The starting design is an antibody Fv modelled against a ubiquitin-like domain-containing protein from Rhizophagus, gripping it mainly with the heavy-chain loops. Every structure and every outcome described here comes from computational prediction, not measurement.

Target sequence: MANISLNCLIVLVGDFNDVQCNAVHQTITISTGQHVSDLENAIRARLELEDVPLSLYQIHPGSVQENKIDSGDPISKYYKGQPDAEFFHVTVYSH

Starting design: VH: EVQLQESGPSLVKPSQTLSLTCSVTGVAINFAKLNWIRKFPGNKFEYMGYIVLGDITNYNPSLKSRISFTRDTSKNQFYLKLNSVTTEDTATYYCAIGLRIIWGAGTTVTVSS VL: DVVMTQSPVSLPVSLGDQASISCRSSQSLLDKNGEILLHWFLQKPGQSPKLLIYKASNRASGVPDRFSGSGSGTDFTFKISRVEAEDLGVYFCFQPLHWPYTFGGGTKLEIK

Binder residues carry H: (heavy) or L: (light) and are numbered sequentially along each chain; unprefixed residues belong to the target. In CDR-H1, H:Phe31 lies against Ile59, the Ser63–Glu66 loop and Thr91. In CDR-H2, H:Tyr50 hydrogen-bonds to the Cys21 backbone and touches Val24, while neighboring aliphatic residues cover Leu9, Val11 and Leu12. H:Leu99 of CDR-H3 sits among Asn7, His25 and Glu86–Phe88, and CDR-L1 reaches Thr27 and Arg46.

The first variant, H:p.Phe31Val, sharply reduces predicted binding. The phenyl ring spans the surface from Ile59 to Thr91, whereas with valine the complex has no reliable pose. The short, branched side chain probably cannot fill that space.

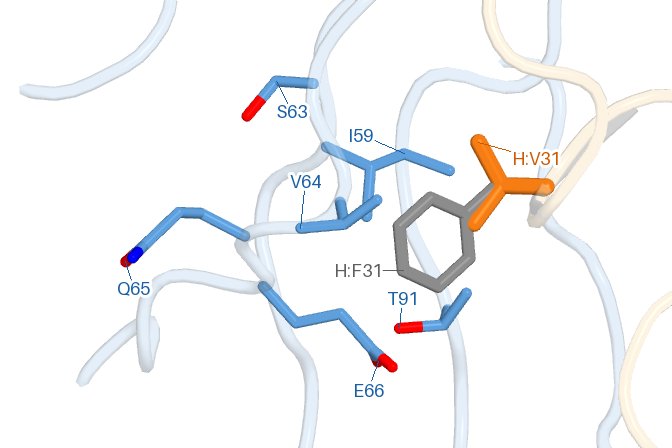
H:p.Phe31Val beside Ile59, Ser63–Glu66 and Thr91, with the old side chain gray, the new one orange and target residues blue. Throughout, dashed lines are the polar contacts of just the one model drawn; the text follows the consensus of the predictions, so the two can differ.

Combining H:p.Lys33His, H:p.Tyr50Trp and H:p.Leu99Tyr weakens the modelled interaction. H:His33 settles against Phe88, which lysine only grazed. However, H:Trp50 trades the Cys21 hydrogen bond for packing, and H:Tyr99 keeps its backbone bond to Glu86 but loses packing with Glu86 and Phe87. Either loss could be responsible.

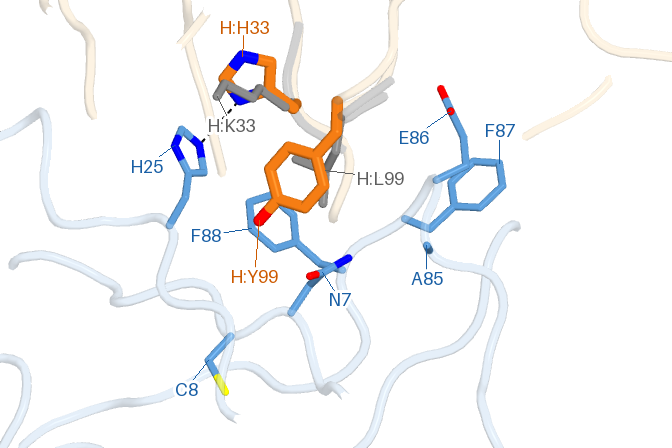
H:p.Leu99Tyr and H:p.Lys33His with Asn7, His25 and Glu86–Phe88.

With H:p.Leu53His and L:p.Glu35Asp, predicted binding is improved, and this variant becomes the current lead. Histidine preserves leucine's contacts with Leu9 and Val11 and adds a hydrogen bond to Tyr93. A ring that both packs and bonds plausibly suits this edge of a hydrophobic patch. Neither acid at L:35 steadily touches the target, though that mutation is not tested separately.

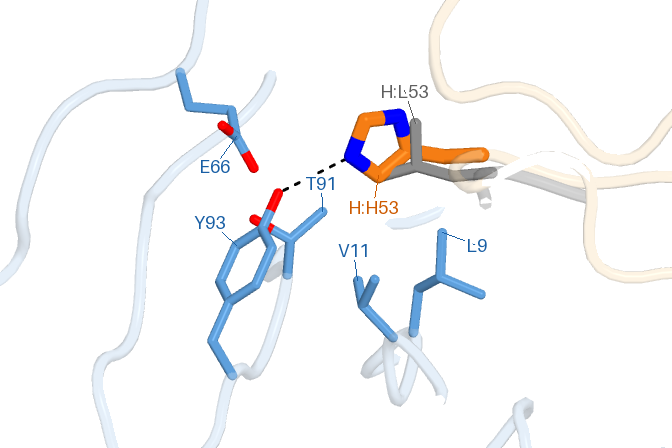
H:p.Leu53His near Leu9, Val11 and Tyr93.

A variant carrying H:p.Tyr50Leu, H:p.Thr57Lys and H:p.Arg100Asn ranks far lower. Leucine gives up the tyrosine's hold on Cys21 and Val24, and H:Lys57 loses threonine's faint touch on Cys21. H:Asn100 hydrogen-bonds to Glu86 but leaves Ala85. Losing the tyrosine is a likely cost, although the mutations cannot be separated.

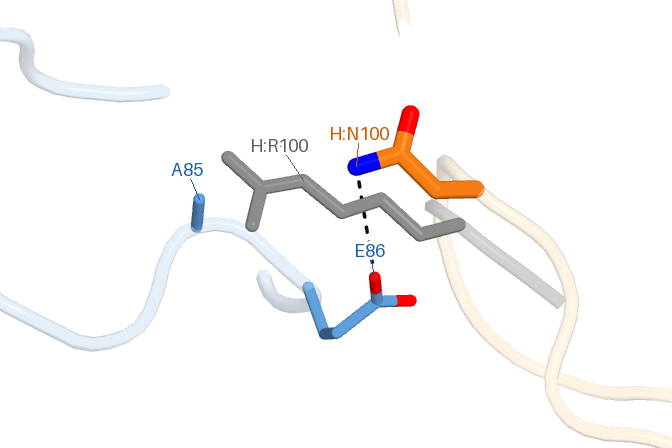
H:p.Arg100Asn beside Ala85 and Glu86.

Together, H:p.Val27Ile, H:p.Tyr50Phe and H:p.Gly98Arg make the modelled interaction much weaker. No dependable pose emerges. In the current lead, H:Val27 touches Phe87 and H:Gly98 skims Glu86, so larger residues might crowd that loop. Phenylalanine also lacks the hydroxyl that bonds to Cys21.

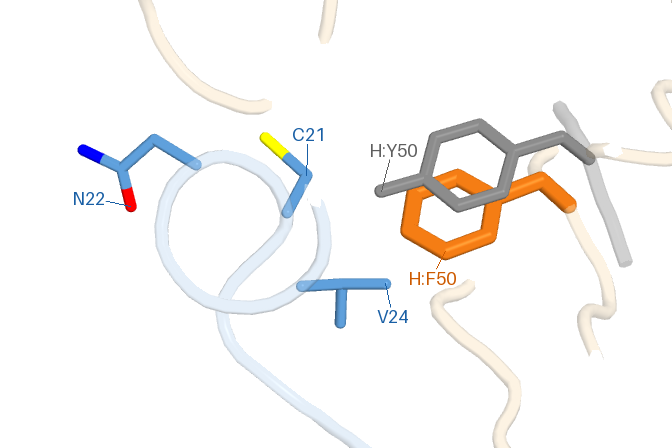
H:p.Tyr50Phe with Cys21, Asn22 and Val24.

On its own, H:p.Ile101Pro ranks higher and is carried forward. Both residues make only glancing contact with Glu86, so the effect appears indirect. H:Leu99 gains another backbone hydrogen bond to Glu86, H:Ala32 meets Phe87 and H:Ile56 meets Cys21, while H:Arg100 leaves Ala85. Proline restricts the backbone and may hold CDR-H3 in a favorable shape.

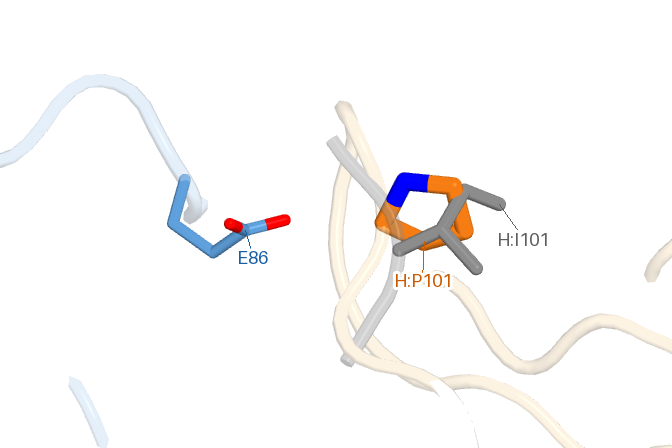
H:p.Ile101Pro next to Glu86.

H:p.Gly54Arg strengthens the modelled interaction and joins the current lead. Glycine makes no steady contact, whereas arginine rests on Val11, presumably through its aliphatic stretch. H:Ile56 also reaches Val11, although some packing against Cys21, Asn22 and Phe88 disappears.

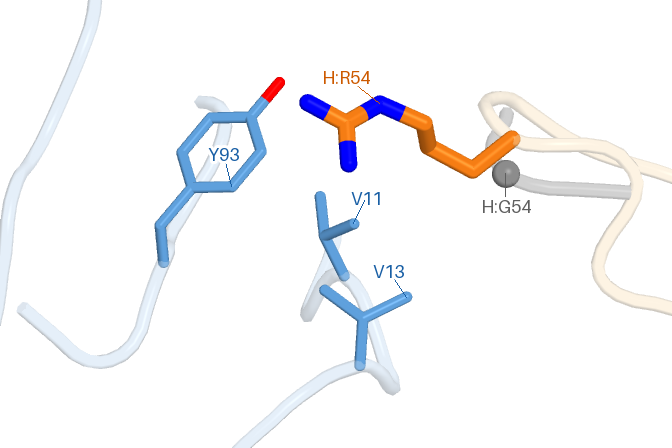
H:p.Gly54Arg with Val11, Val13 and Tyr93.

Predicted binding is essentially unchanged by H:p.Arg54Pro, H:p.Thr57Val and L:p.Lys32Ser, and the current lead stays. Proline also touches Val11, suggesting that coverage matters more than charge here. H:Val57 remains marginal at Cys21, L:Ser32 largely lets go of Arg46, and H:Ile56 leaves Val11.

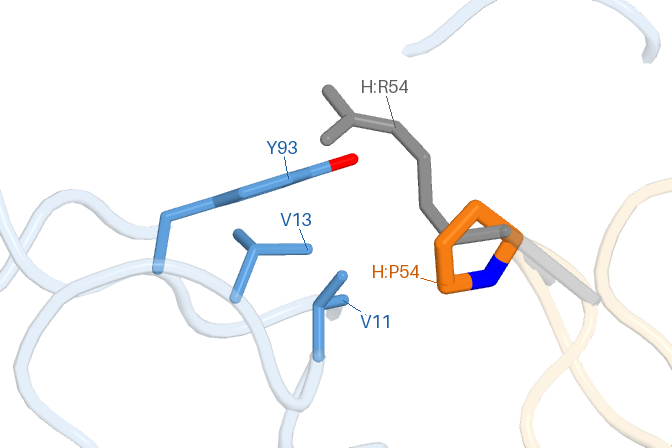
H:p.Arg54Pro with Val11, Val13 and Tyr93.

The combination of H:p.Phe31Tyr, H:p.His53Leu and H:p.Pro101Lys greatly reduces predicted binding. Its pose is too uncertain to read. It removes both the histidine that bonds to Tyr93 and the constraining proline, and adds a hydroxyl to the closely surrounded ring at H:31. Any of these could contribute.

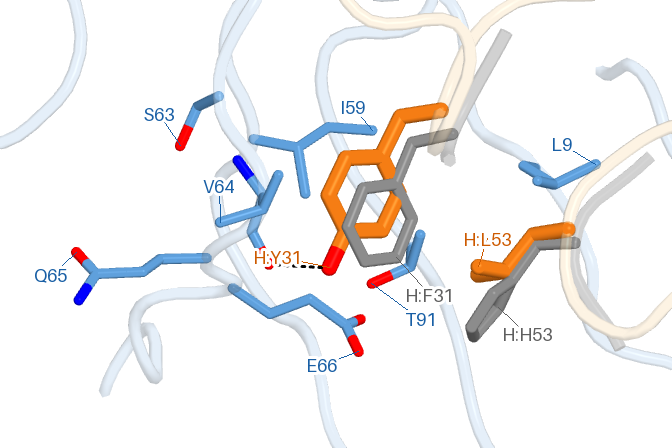
H:p.Phe31Tyr and H:p.His53Leu with Leu9, Ile59, Ser63–Glu66 and Thr91.

Introducing H:p.Ala28Tyr, H:p.Lys33Ile and H:p.Arg100Met improves predicted binding, giving a new current lead. Where alanine touches only Gly62, tyrosine lies along Gly62–Val64 and makes a backbone-to-backbone hydrogen bond with Pro61. H:Ile33 offers Phe88 a nonpolar partner in place of a barely engaged lysine. H:Met100 keeps arginine's Glu86 contacts and adds Ala85. Elsewhere, H:Phe31 releases Ser63 and Gln65, while L:Asn33 moves its hydrogen bond from the Thr27 backbone to that of Thr29. The gain belongs to the set as a whole.

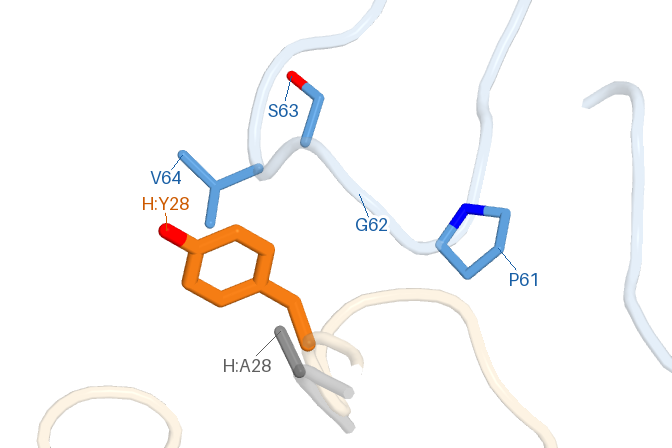
H:p.Ala28Tyr along Pro61–Val64.

The variant with H:p.Phe31Met, H:p.Tyr50Thr and H:p.Leu99Arg ranks far lower. It yields no trustworthy placement on the target. It removes the rings that meet Ile59 and Val24 and puts a charge where leucine nestles against Phe87 and Phe88, probably disturbing several anchors at once.

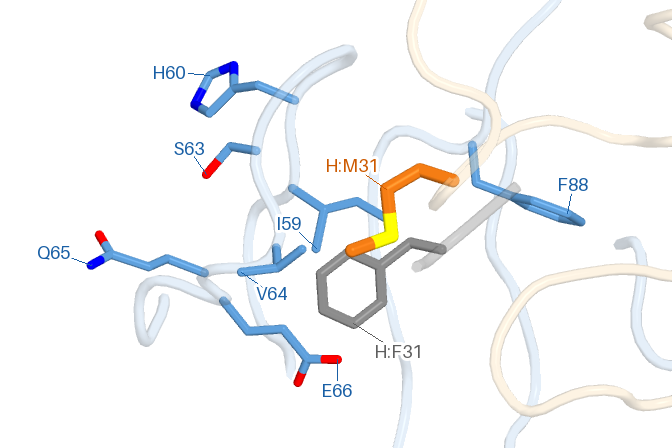
H:p.Phe31Met with Ile59, Ser63–Glu66 and Phe88.

The modelled interaction gets weaker with H:p.Tyr28Leu, H:p.His53Leu and L:p.Asn33His. H:Leu28 retains the Pro61 bond but misses Val64, and H:Leu53 keeps Leu9 while losing Val11 and Tyr93. L:His33 still bonds to Arg46 but abandons Thr27–Thr29. A new salt bridge from L:Lys32 to Glu48 apparently does not compensate.

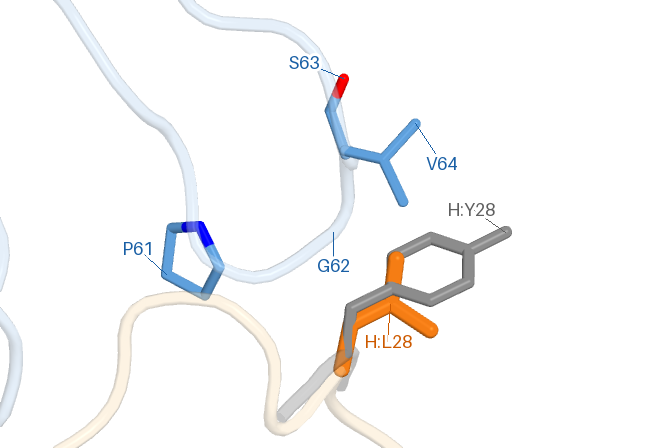
H:p.Tyr28Leu along Pro61–Val64.

Under H:p.Asn58Ile alone, predicted binding falls steeply. Isoleucine packs against Cys21, which asparagine merely brushes. Other contacts shift both ways: H:Tyr28 loses Ser63 and H:His53 loses Val11, while H:Phe31 regains Ser63 and Gln65. These changes do not clearly explain so large a drop.

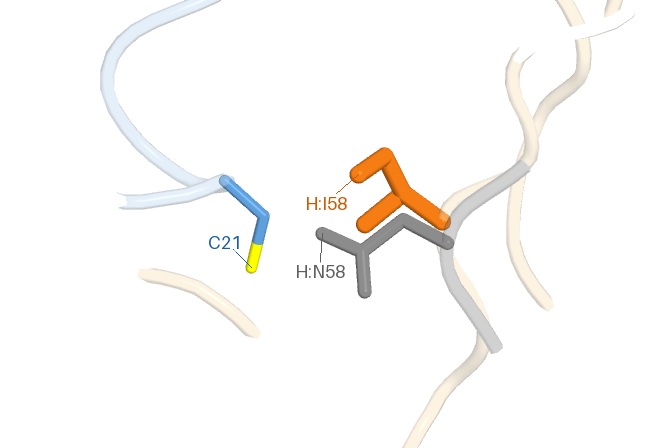
H:p.Asn58Ile beside Cys21.

H:p.Tyr28Asn ranks far below the current lead. Asparagine keeps only Gly62, losing Ser63, Val64 and the Pro61 backbone bond. Much like the original alanine, it seems too small to cover the loop. Leucine's intermediate coverage fits this reading.

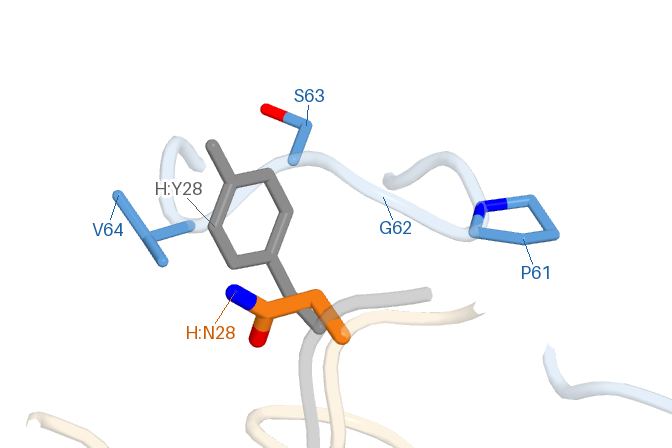
H:p.Tyr28Asn along Pro61–Val64.

With H:p.Tyr28Arg, H:p.Phe31Pro and H:p.Tyr50Asn, the modelled interaction is far weaker. The prediction settles on no credible pose. The aromatic rings that meet Gly62–Val64, Ile59 and Val24 are all gone, and proline may also distort CDR-H1.

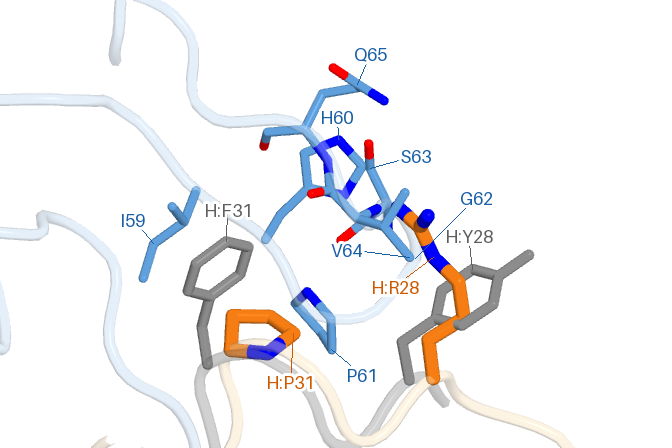
H:p.Phe31Pro and H:p.Tyr28Arg, overlaid on the current lead's pose, with Ile59–Gln65.

The best design overall carries H:p.Ala28Tyr, H:p.Lys33Ile, H:p.Leu53His, H:p.Gly54Arg, H:p.Arg100Met, H:p.Ile101Pro and L:p.Glu35Asp. It ranks far above the start, and its interface is predicted with confidence.

Final design: VH: EVQLQESGPSLVKPSQTLSLTCSVTGVYINFAILNWIRKFPGNKFEYMGYIVHRDITNYNPSLKSRISFTRDTSKNQFYLKLNSVTTEDTATYYCAIGLMPIWGAGTTVTVSS VL: DVVMTQSPVSLPVSLGDQASISCRSSQSLLDKNGDILLHWFLQKPGQSPKLLIYKASNRASGVPDRFSGSGSGTDFTFKISRVEAEDLGVYFCFQPLHWPYTFGGGTKLEIK

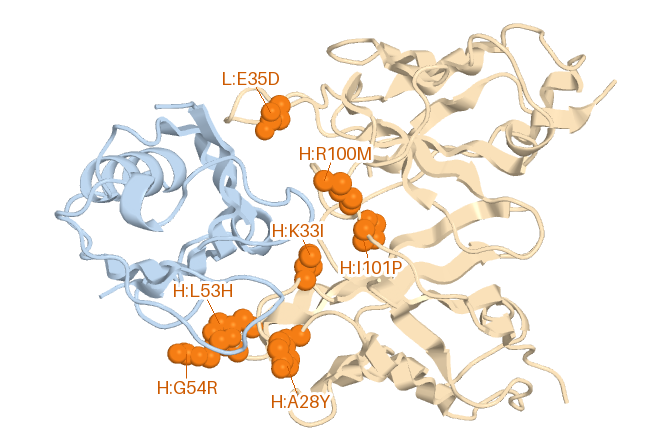
The whole final complex, with the target pale blue, the binder pale orange and side chains that differ from the start as orange spheres.

Against this target, the predictions favor broad aromatic coverage of the Ile59–Glu66 loop, supplied by H:Tyr28 and H:Phe31; single mutations to smaller residues are very costly at both. Around Ala85–Phe88, they favor nonpolar side chains (H:Ile33, H:Leu99, H:Met100) and backbone hydrogen bonds to Glu86, apparently supported by H:Pro101. The Leu9–Val11 patch suits H:His53, which also bonds to Tyr93, and a side chain at H:54 that reaches Val11.

The predictions also favor keeping H:Tyr50 at Cys21 and Val24, and L:Asn33 between Thr27–Thr29 and Arg46, although replacements at these positions and at H:99 are seen only in combinations. They argue against shrinking the CDR-H1 rings and against isoleucine in place of H:Asn58, where extra nonpolar contact accompanies much weaker predicted binding.